# Shaping a Minibinder Against a Bacterial DUF1499 Protein

Our target was a bacterial protein containing a DUF1499 domain, and the sequence used may represent just one domain of it.

Target sequence: MAFEQHQEKKYPKDAQSIFQAALKVTEKFDGKVVSSAPEKFSFTARFPKTILGQTLGERTELSCTVSADGNVVVDAFPLDAVERKLMFGARKGVTLTVVTWFIAHLEHNLGIPPAQ

The site combined a helical face with neighbouring loops. The face ran from target L96 to H108, with K28 and F29 alongside, and the loops supplied D30, I51, L52 and the stretch from K85 to G93. Against it sat a helical binder of 87 residues.

Starting binder: DKELERIQEEAFELFQKYIRRNPVKMEKKHKRIKKMNKKQIKKEIEKYKNSESLEGLIMLALLKAALGEPLDEKAVRKLYKLLKEDQ

Predicted structure:
């Protein structure tokens, strides 16, 4: 049942820089960090239902973990367990768009060009 | 309608690519919509409802999404065409 999103990326940046950039993206989009392990470059945040008009009454929980080699794991799921037709009437959920947005801004803040 | 459903799904996939390529434009739209209440969003929808441009139709889609509403069929077809051309 695919409301959950999992993305794995690897960047040629140090883990501390990636972790700090991810926190900045979280803050920029009104994510509230609900747990953090900075020594492990890991946090979990909850985004409000209004990330860039992605409001369907669903909040998103997103976890980000950065490894020492620059690998980034992002896991996300809707807190309200509701997926509706939204963007253009498509059946795909808000959670994918939140993750897409998080990754896009993370890469932008790291100076990494978007994948084509 | 199977054709419309296909167009909606393809437009959604193209939109994910647009987000990936245009984070600054998306952030600007987000900041505008975040400041609006429901009455203001409905007013802005009227401003954008007949848009023919890519940026205007994306703004319309985001404003409608903020109200929990999808784009109508006519707007979806226009946006789909423009997203394809933006590739």
């Amino acid at each position: 049942m695919a409301f959950e999103q999992h993305q794995e990326k690897k960047y040629p940046k140090d883990a501390q820089s990636i972790f700090q950039a991810a926190l900045k993206v979280t803050e920029k989009f009104d994510g509230k960090v609900v747990s953090s392990a900075p020594e492990k470059f890991s946090f979990t945040a909850r985004f409000p239902k209004t990330i860039l008009g992605q409001t369907l009454g669903e909040r998103t929980e997103l976890s980000c973990t950065v490894s020492a080699d620059g690998n980034v794991v992002v896991d996300a799921f809707p807190l309200d367990a509701v997926e509706r037709k939204l963007m253009f009437g498509a059946r795909k959920g808000v959670t994918l768009t939140v993750v897409t947005w998080f990754i896009a801004h993370l890469e932008h803040n790291l100076g990494i060009p978007p994948a084509q | 309608d199977k054709e419309l459903e296909r167009i909606q799904e393809e437009a959604f996939e193209l939109f994910q690519k647009y987000i990936r390529r245009n984070p600054v434009k998306m952030e600007k739209k987000h900041k505008r919509i975040k400041k609006m209440n429901k009455k203001q969003i409905k007013k802005e929808i009227e401003k954008y409802k007949n848009s023919e441009s890519l940026e205007g139709l994306i703004m319309l889609a985001l404003l409608k999404a903020a109200l929990g509403e999808p784009l109508d069929e006519k707007a979806v077809r226009k946006l789909y065409k423009l997203l394809k051309e933006d590739q």

The binder's first helix reached from the target's M87 and F88 to its helical face, and the second continued towards target K28. Helices 4 and 5 also met the loops. Nothing here rests on a binding measurement: every structure and outcome was computed. Each mutant was made from, and compared with, the best design so far, which we will call the current lead.

## 1. E27L

We began in the binder's second helix, replacing E27 with leucine. The glutamate lay against target K28 and H105 and formed a salt bridge with K28.

Computed binding stayed about level, and the starting design remained the lead. Leucine kept both neighbours and added target F29, but the salt bridge went, as did the contacts of binder M26, H30 and L62 with target L52. The gains and losses may have cancelled.

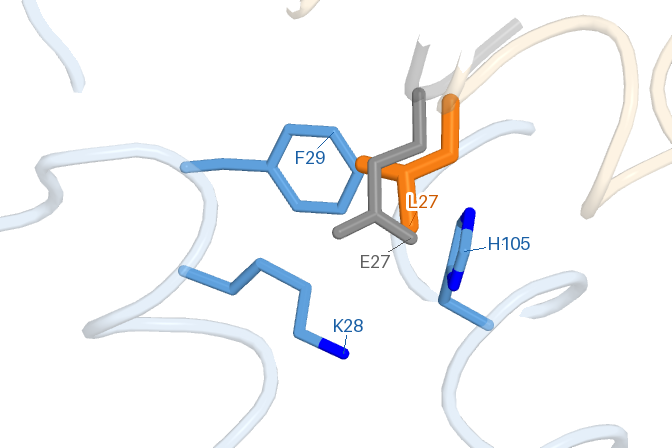
Binder E27L beside target K28, F29 and H105, with the old side chain in gray, the new one in orange and target residues in blue. Throughout, dashed lines are the polar contacts of just the one model drawn; the text counts only contacts that most of the models share.

## 2. I19V and R20Y

Next came two substitutions in helix 1. Binder I19 rested on target T100 and W101. R20 touched target T100 and paired with E107, though it also sat near the like charge of target K9.

The modelled interface deteriorated sharply, and the binder could no longer be placed reliably. Valine offers less nonpolar surface and tyrosine cannot form a salt bridge, so either could have been responsible.

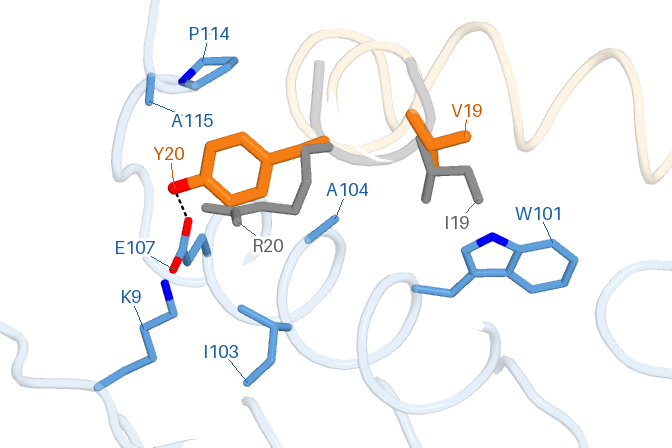
Binder I19V and R20Y with target residues including K9, W101 and E107.

## 3. M26F and E27Q

In helix 2, binder M26, which touched target L52, became phenylalanine. Its neighbour E27, the partner of target K28, became glutamine.

Computed binding fell steeply, leaving no trustworthy arrangement to inspect. Leucine had already shown that the charge at 27 was dispensable. That cast suspicion on the rigid ring at 26, although this pair could not settle the matter.

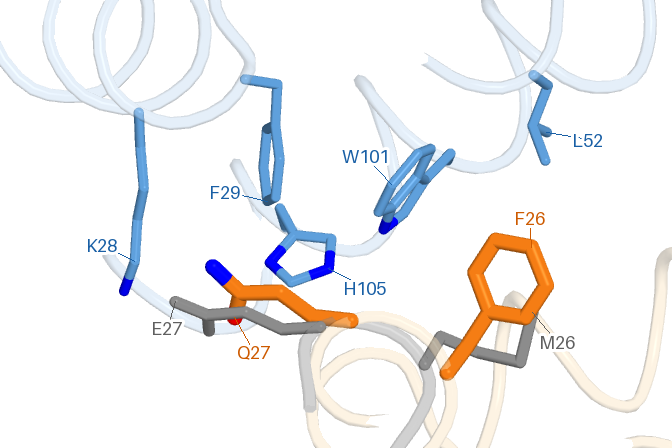
Binder M26F and E27Q among target K28, F29, L52, W101 and H105.

## 4. F15W

Binder F15, in helix 1, nestled against target M87 and F88. This mutant enlarged it to tryptophan.

The substitution was predicted to weaken binding greatly. Tryptophan still met both residues, but binder P23 lost its backbone hydrogen bond to target H105, and binder M26 and L62 left target L52. The double ring may have nudged the whole binder out of register.

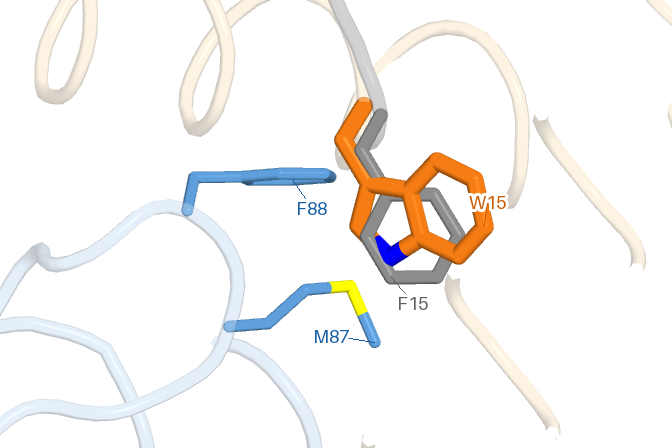
Binder F15W next to target M87 and F88.

## 5. I19R and L79I

Here arginine replaced binder I19, over target T100 and W101. Isoleucine replaced L79, which reached target F88 from helix 5.

Computed binding dropped a long way, and the binder's position became uncertain. Burying a charge against tryptophan could be costly, and isoleucine's branching near the backbone might have disturbed helix 5. We could not separate the two.

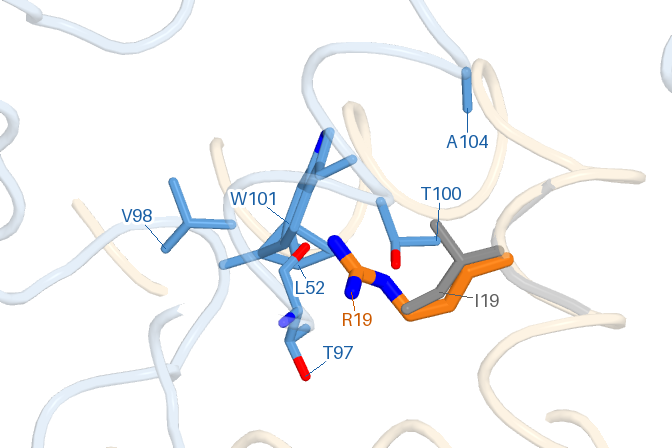
Binder I19R, laid onto the earlier design's pose, near target residues including T100, W101 and A104.

## 6. V24Y

We then turned to binder V24 in helix 2, whose only partner was target H108. It became tyrosine.

The modelled interface deteriorated. Tyrosine kept the contact and even added a hydrogen bond to H108, so the contacts did not explain the decline.

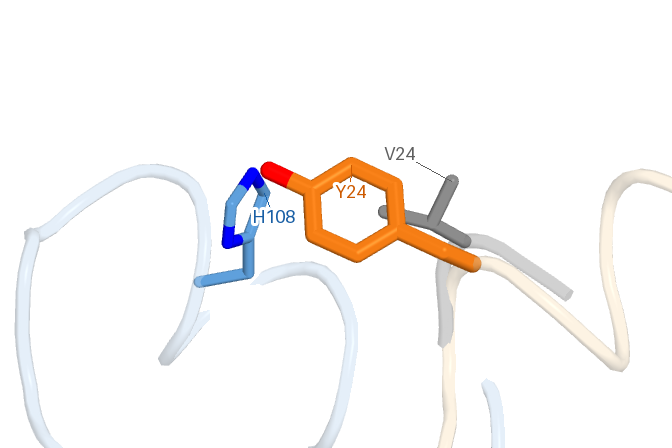
Binder V24Y beside target H108.

## 7. P23G and V76F

Binder P23, at the start of helix 2, fitted against target A104, H105 and H108, with its backbone hydrogen-bonded to H105. It became glycine, while V76, touching target F88 from helix 5, became phenylalanine.

The predicted weakening was severe, and no dependable complex emerged. Glycine gives up proline's surface and rigidity, while phenylalanine might have crowded F88. Either or both could have mattered.

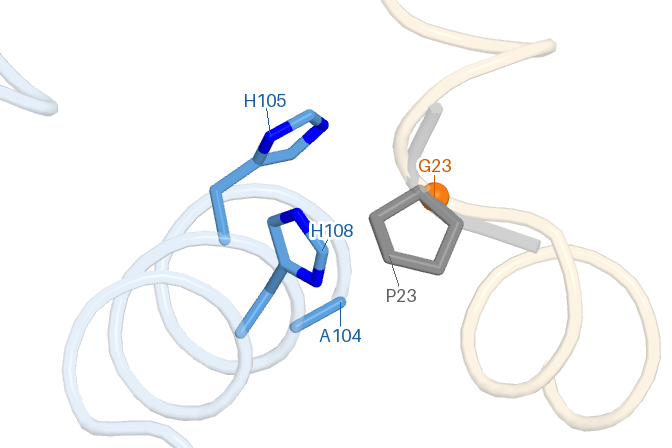
Binder P23G, laid onto the earlier design's pose, with target A104, H105 and H108.

## 8. R21K

At the end of helix 1, binder R21 only grazed target P114. Lysine took its place.

Computed binding hardly moved, and the lead stood. Lysine brushed target P114 and Q116, consistent with a peripheral position where either positive residue would serve. Binder Q8 lost its hydrogen bond to target F88, and binder M26 its contact with target L52, at no evident net cost.

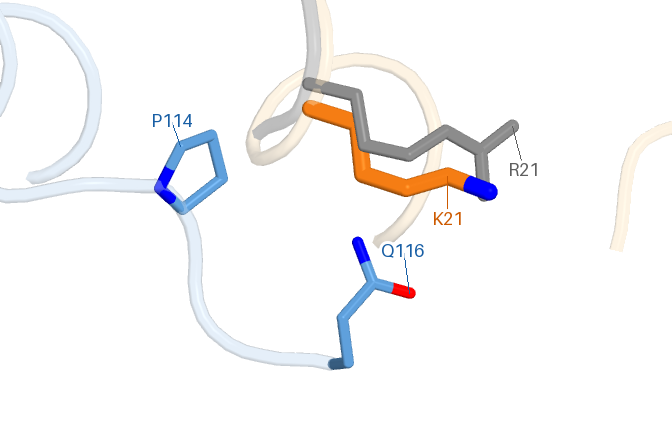
Binder R21K near target P114 and Q116.

## 9. H30R and Q40E

Binder H30, in helix 2, sat among target F29, I51, L52 and W101 and hydrogen-bonded to the L52 backbone. It became arginine. Q40, in helix 3 and without lasting target contact, became glutamate.

The modelled interface improved, and this mutant became the current lead, carrying both substitutions forward. Arginine lay along target F29, L52 and W101, bonded to the I51 backbone and formed a salt bridge with target D30. Elsewhere, binder F12 gained target G93, binder E13 and E27 lost their salt bridges, and binder M26 left target L52.

Arginine's long stem and charged tip suit a nonpolar patch bordered by an acid. Since E40 stayed clear of the target, R30 was the likelier contributor, but neither was tested alone.

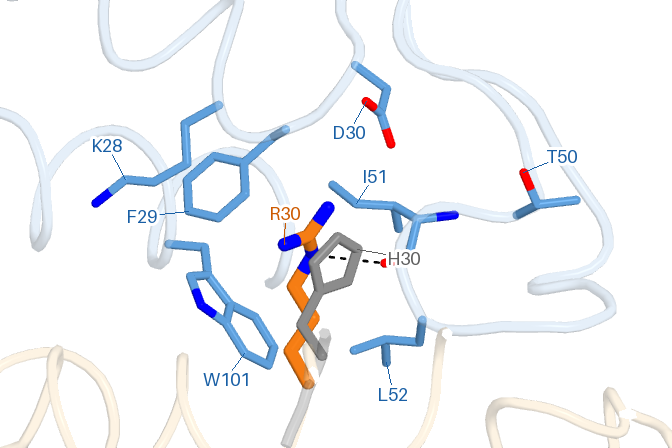
Binder H30R with target residues including F29, D30, I51, L52 and W101.

## 10. E9D and R30K

On the new lead, binder E9, which lightly touched target A90 and R91 from helix 1, was shortened to aspartate. R30, bonded to target D30 and the I51 backbone, became lysine.

Computed binding went down sharply. Aspartate only skimmed target A90. Lysine touched target F29, I51 and W101, but lacked the salt bridge, the hydrogen bond and the L52 contact. Arginine's broad tip may therefore have mattered beyond its charge, though E9D could share the blame.

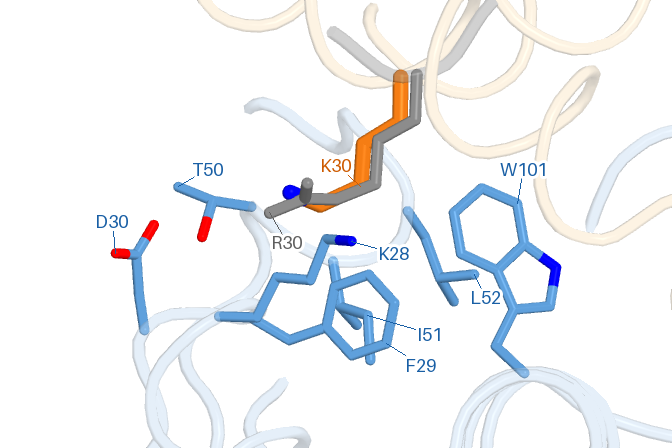
Binder R30K with target residues including F29, D30, I51 and W101.

## 11. L67Q

Binder L67, in helix 4, made glancing contact with target T55. It was exchanged for glutamine.

The prediction was essentially unchanged, and the substitution was not kept. Glutamine had no persistent target partner, while binder R30 gained contact with target I51. The leucine had probably contributed little.

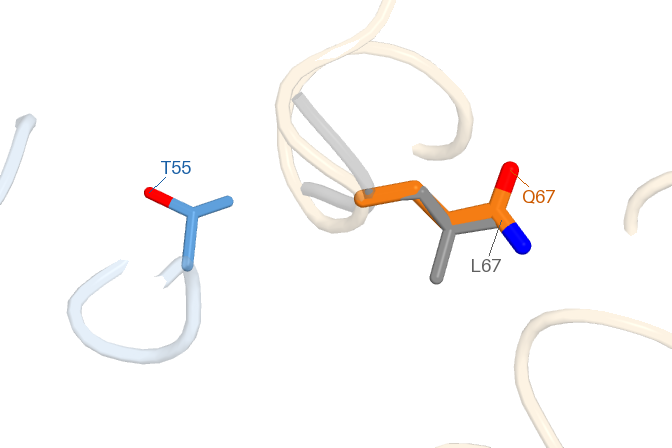
Binder L67Q near target T55.

## 12. M26F

Phenylalanine at binder position 26 now returned alone. In the current lead, this helix 2 methionine leaned on target W101.

The modelled interface deteriorated drastically, with no credible placement for the binder. This time M26F alone was enough, supporting our suspicion from mutant 3. A flexible methionine probably fitted a space that a rigid ring could not.

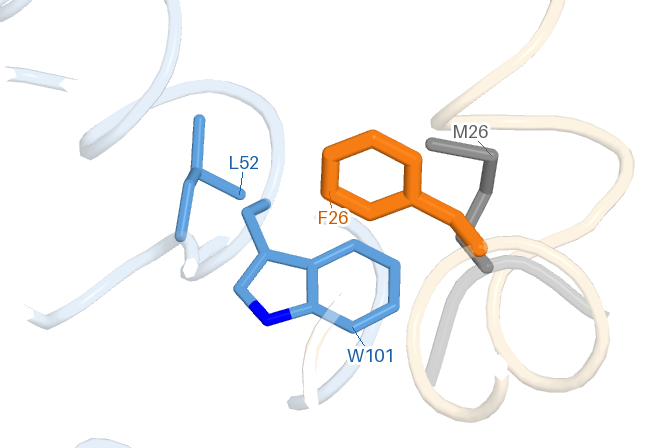
Binder M26F with target L52 and W101.

## 13. V24R

Back at binder V24, against target H108, the next substitution was arginine.

It was predicted to weaken binding. Arginine still touched H108, but binder R30 lost its hydrogen bond to the target's I51 backbone. As with tyrosine, a larger, more polar residue seemed to suit this spot less well than valine.

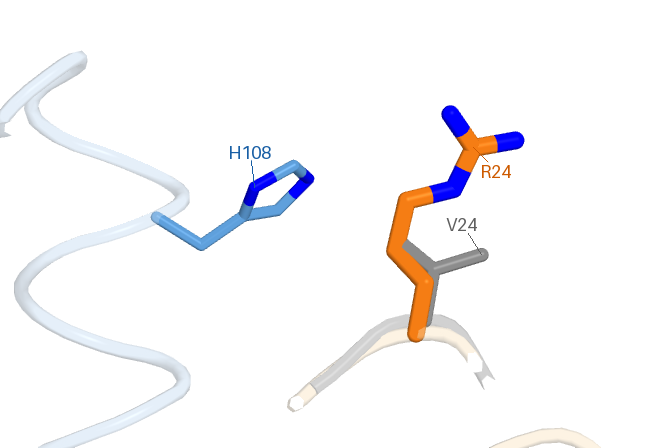
Binder V24R beside target H108.

## 14. E5D and A11K

Two marginal contacts in helix 1 changed together. Binder E5, just reaching target K85, became aspartate, and A11, just reaching target F88, became lysine.

Down went computed binding. Aspartate had no steady partner, and lysine grazed target M87. Binder E13 regained its salt bridge to target K92 and binder R30 met target I51, but binder F12 and V76 lost target G93 and F88, respectively. Lysine may have disturbed the packing around F88, though its effect was not isolated.

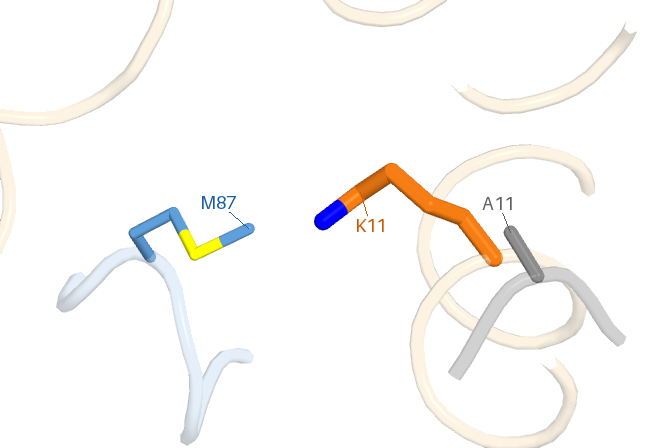
Binder A11K near target M87.

## 15. F15Y

We revisited binder F15, against target M87 and F88, this time with tyrosine.

Computed binding went up, making this the current lead, with Y15 joining R30 and E40. Tyrosine kept both partners, and binder A65 now met target M87. Binder F12 lost target G93, and binder R30 its bond to the target's I51 backbone.

No hydrogen bond to the target appeared for the hydroxyl, so the gain may have come from subtle repacking. The site apparently had room for a slightly extended ring, but not for tryptophan.

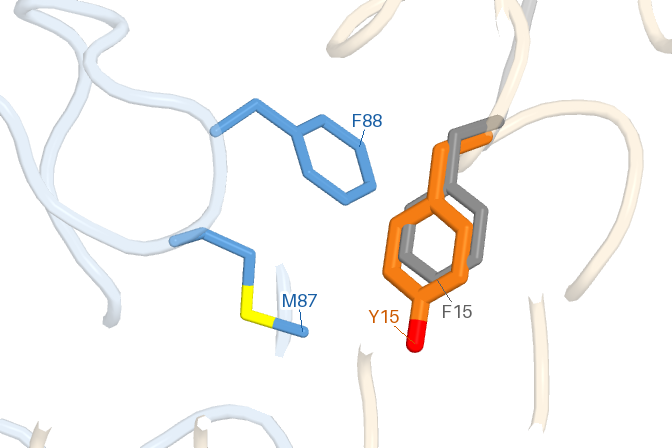
Binder F15Y next to target M87 and F88.

## 16. V24E and A61L

Glutamate replaced binder V24, beside target H108. In helix 4, leucine replaced A61, which had only slight contact with target M87 and F88.

The modelled interface deteriorated badly. Glutamate touched and hydrogen-bonded to H108, and leucine pressed against M87 and F88. However, binder L71 lost its backbone-to-backbone hydrogen bond with target M87, suggesting that the extra bulk had pushed the loops apart.

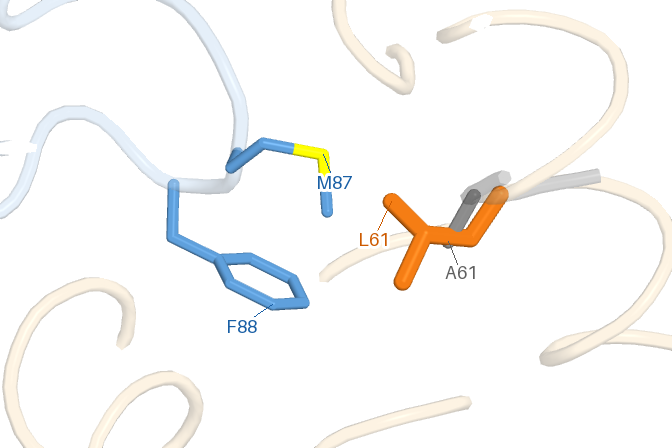
Binder A61L against target M87 and F88.

## 17. V24E

This mutant changed only binder V24, the neighbour of target H108, to glutamate.

Computed binding declined, though less than with the pair, which implicated A61L in that larger fall. Glutamate again touched and hydrogen-bonded to H108. As with tyrosine, the bond brought no net benefit, perhaps because a polar group gives up favourable contacts with water to make it.

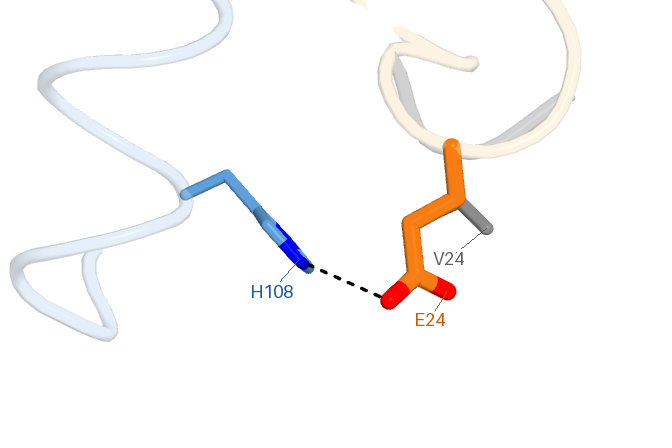
Binder V24E beside target H108.

## What this target wants

The best design overall was mutant 15, carrying F15Y, H30R and Q40E. Its interface was modelled with confidence, and its predicted binding was far stronger than the starting design's.

Final binder: DKELERIQEEAFELYQKYIRRNPVKMEKKRKRIKKMNKKEIKKEIEKYKNSESLEGLIMLALLKAALGEPLDEKAVRKLYKLLKEDQ

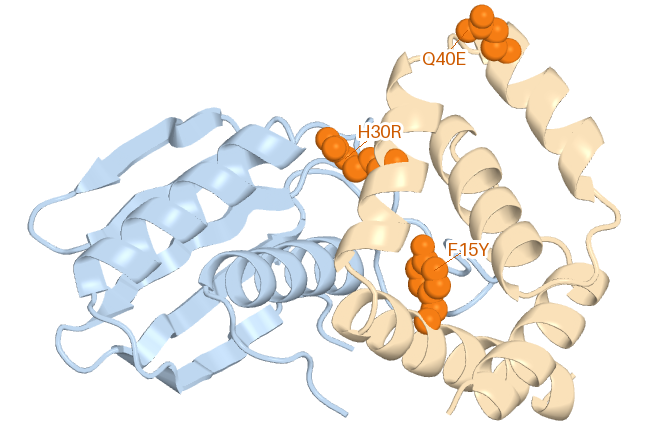
The final complex, with the target in pale blue, the binder in pale orange and side chains that differ from the start as orange spheres.

Around target M87 and F88, the predictions favoured a snug, largely nonpolar cradle built from binder F12, Y15, A65, L71, V76 and L79. Position 15 did best with tyrosine, and position 61 with a small residue. Binder Q8, E9 and L71 added hydrogen bonds to this loop's backbone.

Along the target's helical face, the favoured design kept nonpolar I19, rigid P23, compact V24 and flexible M26. Binder Q16 hydrogen-bonded to target T97 and T100, and binder R20 paired with target E107. Positions 19, 20 and 23 were changed only in pairs, so their individual needs remained uncertain.

Near target F29 and W101, the predictions favoured the designs with arginine at binder position 30. In the final model it bonded to the target's K28 backbone and, like binder K34, formed a salt bridge with target D30. Binder positions 21, 27 and 67 tolerated the single substitutions tried there.

The predictions argued against tryptophan at 15, phenylalanine at 26, leucine at 61 and larger polar residues at 24. In these models, an added contact or hydrogen bond was no guarantee of a better fit.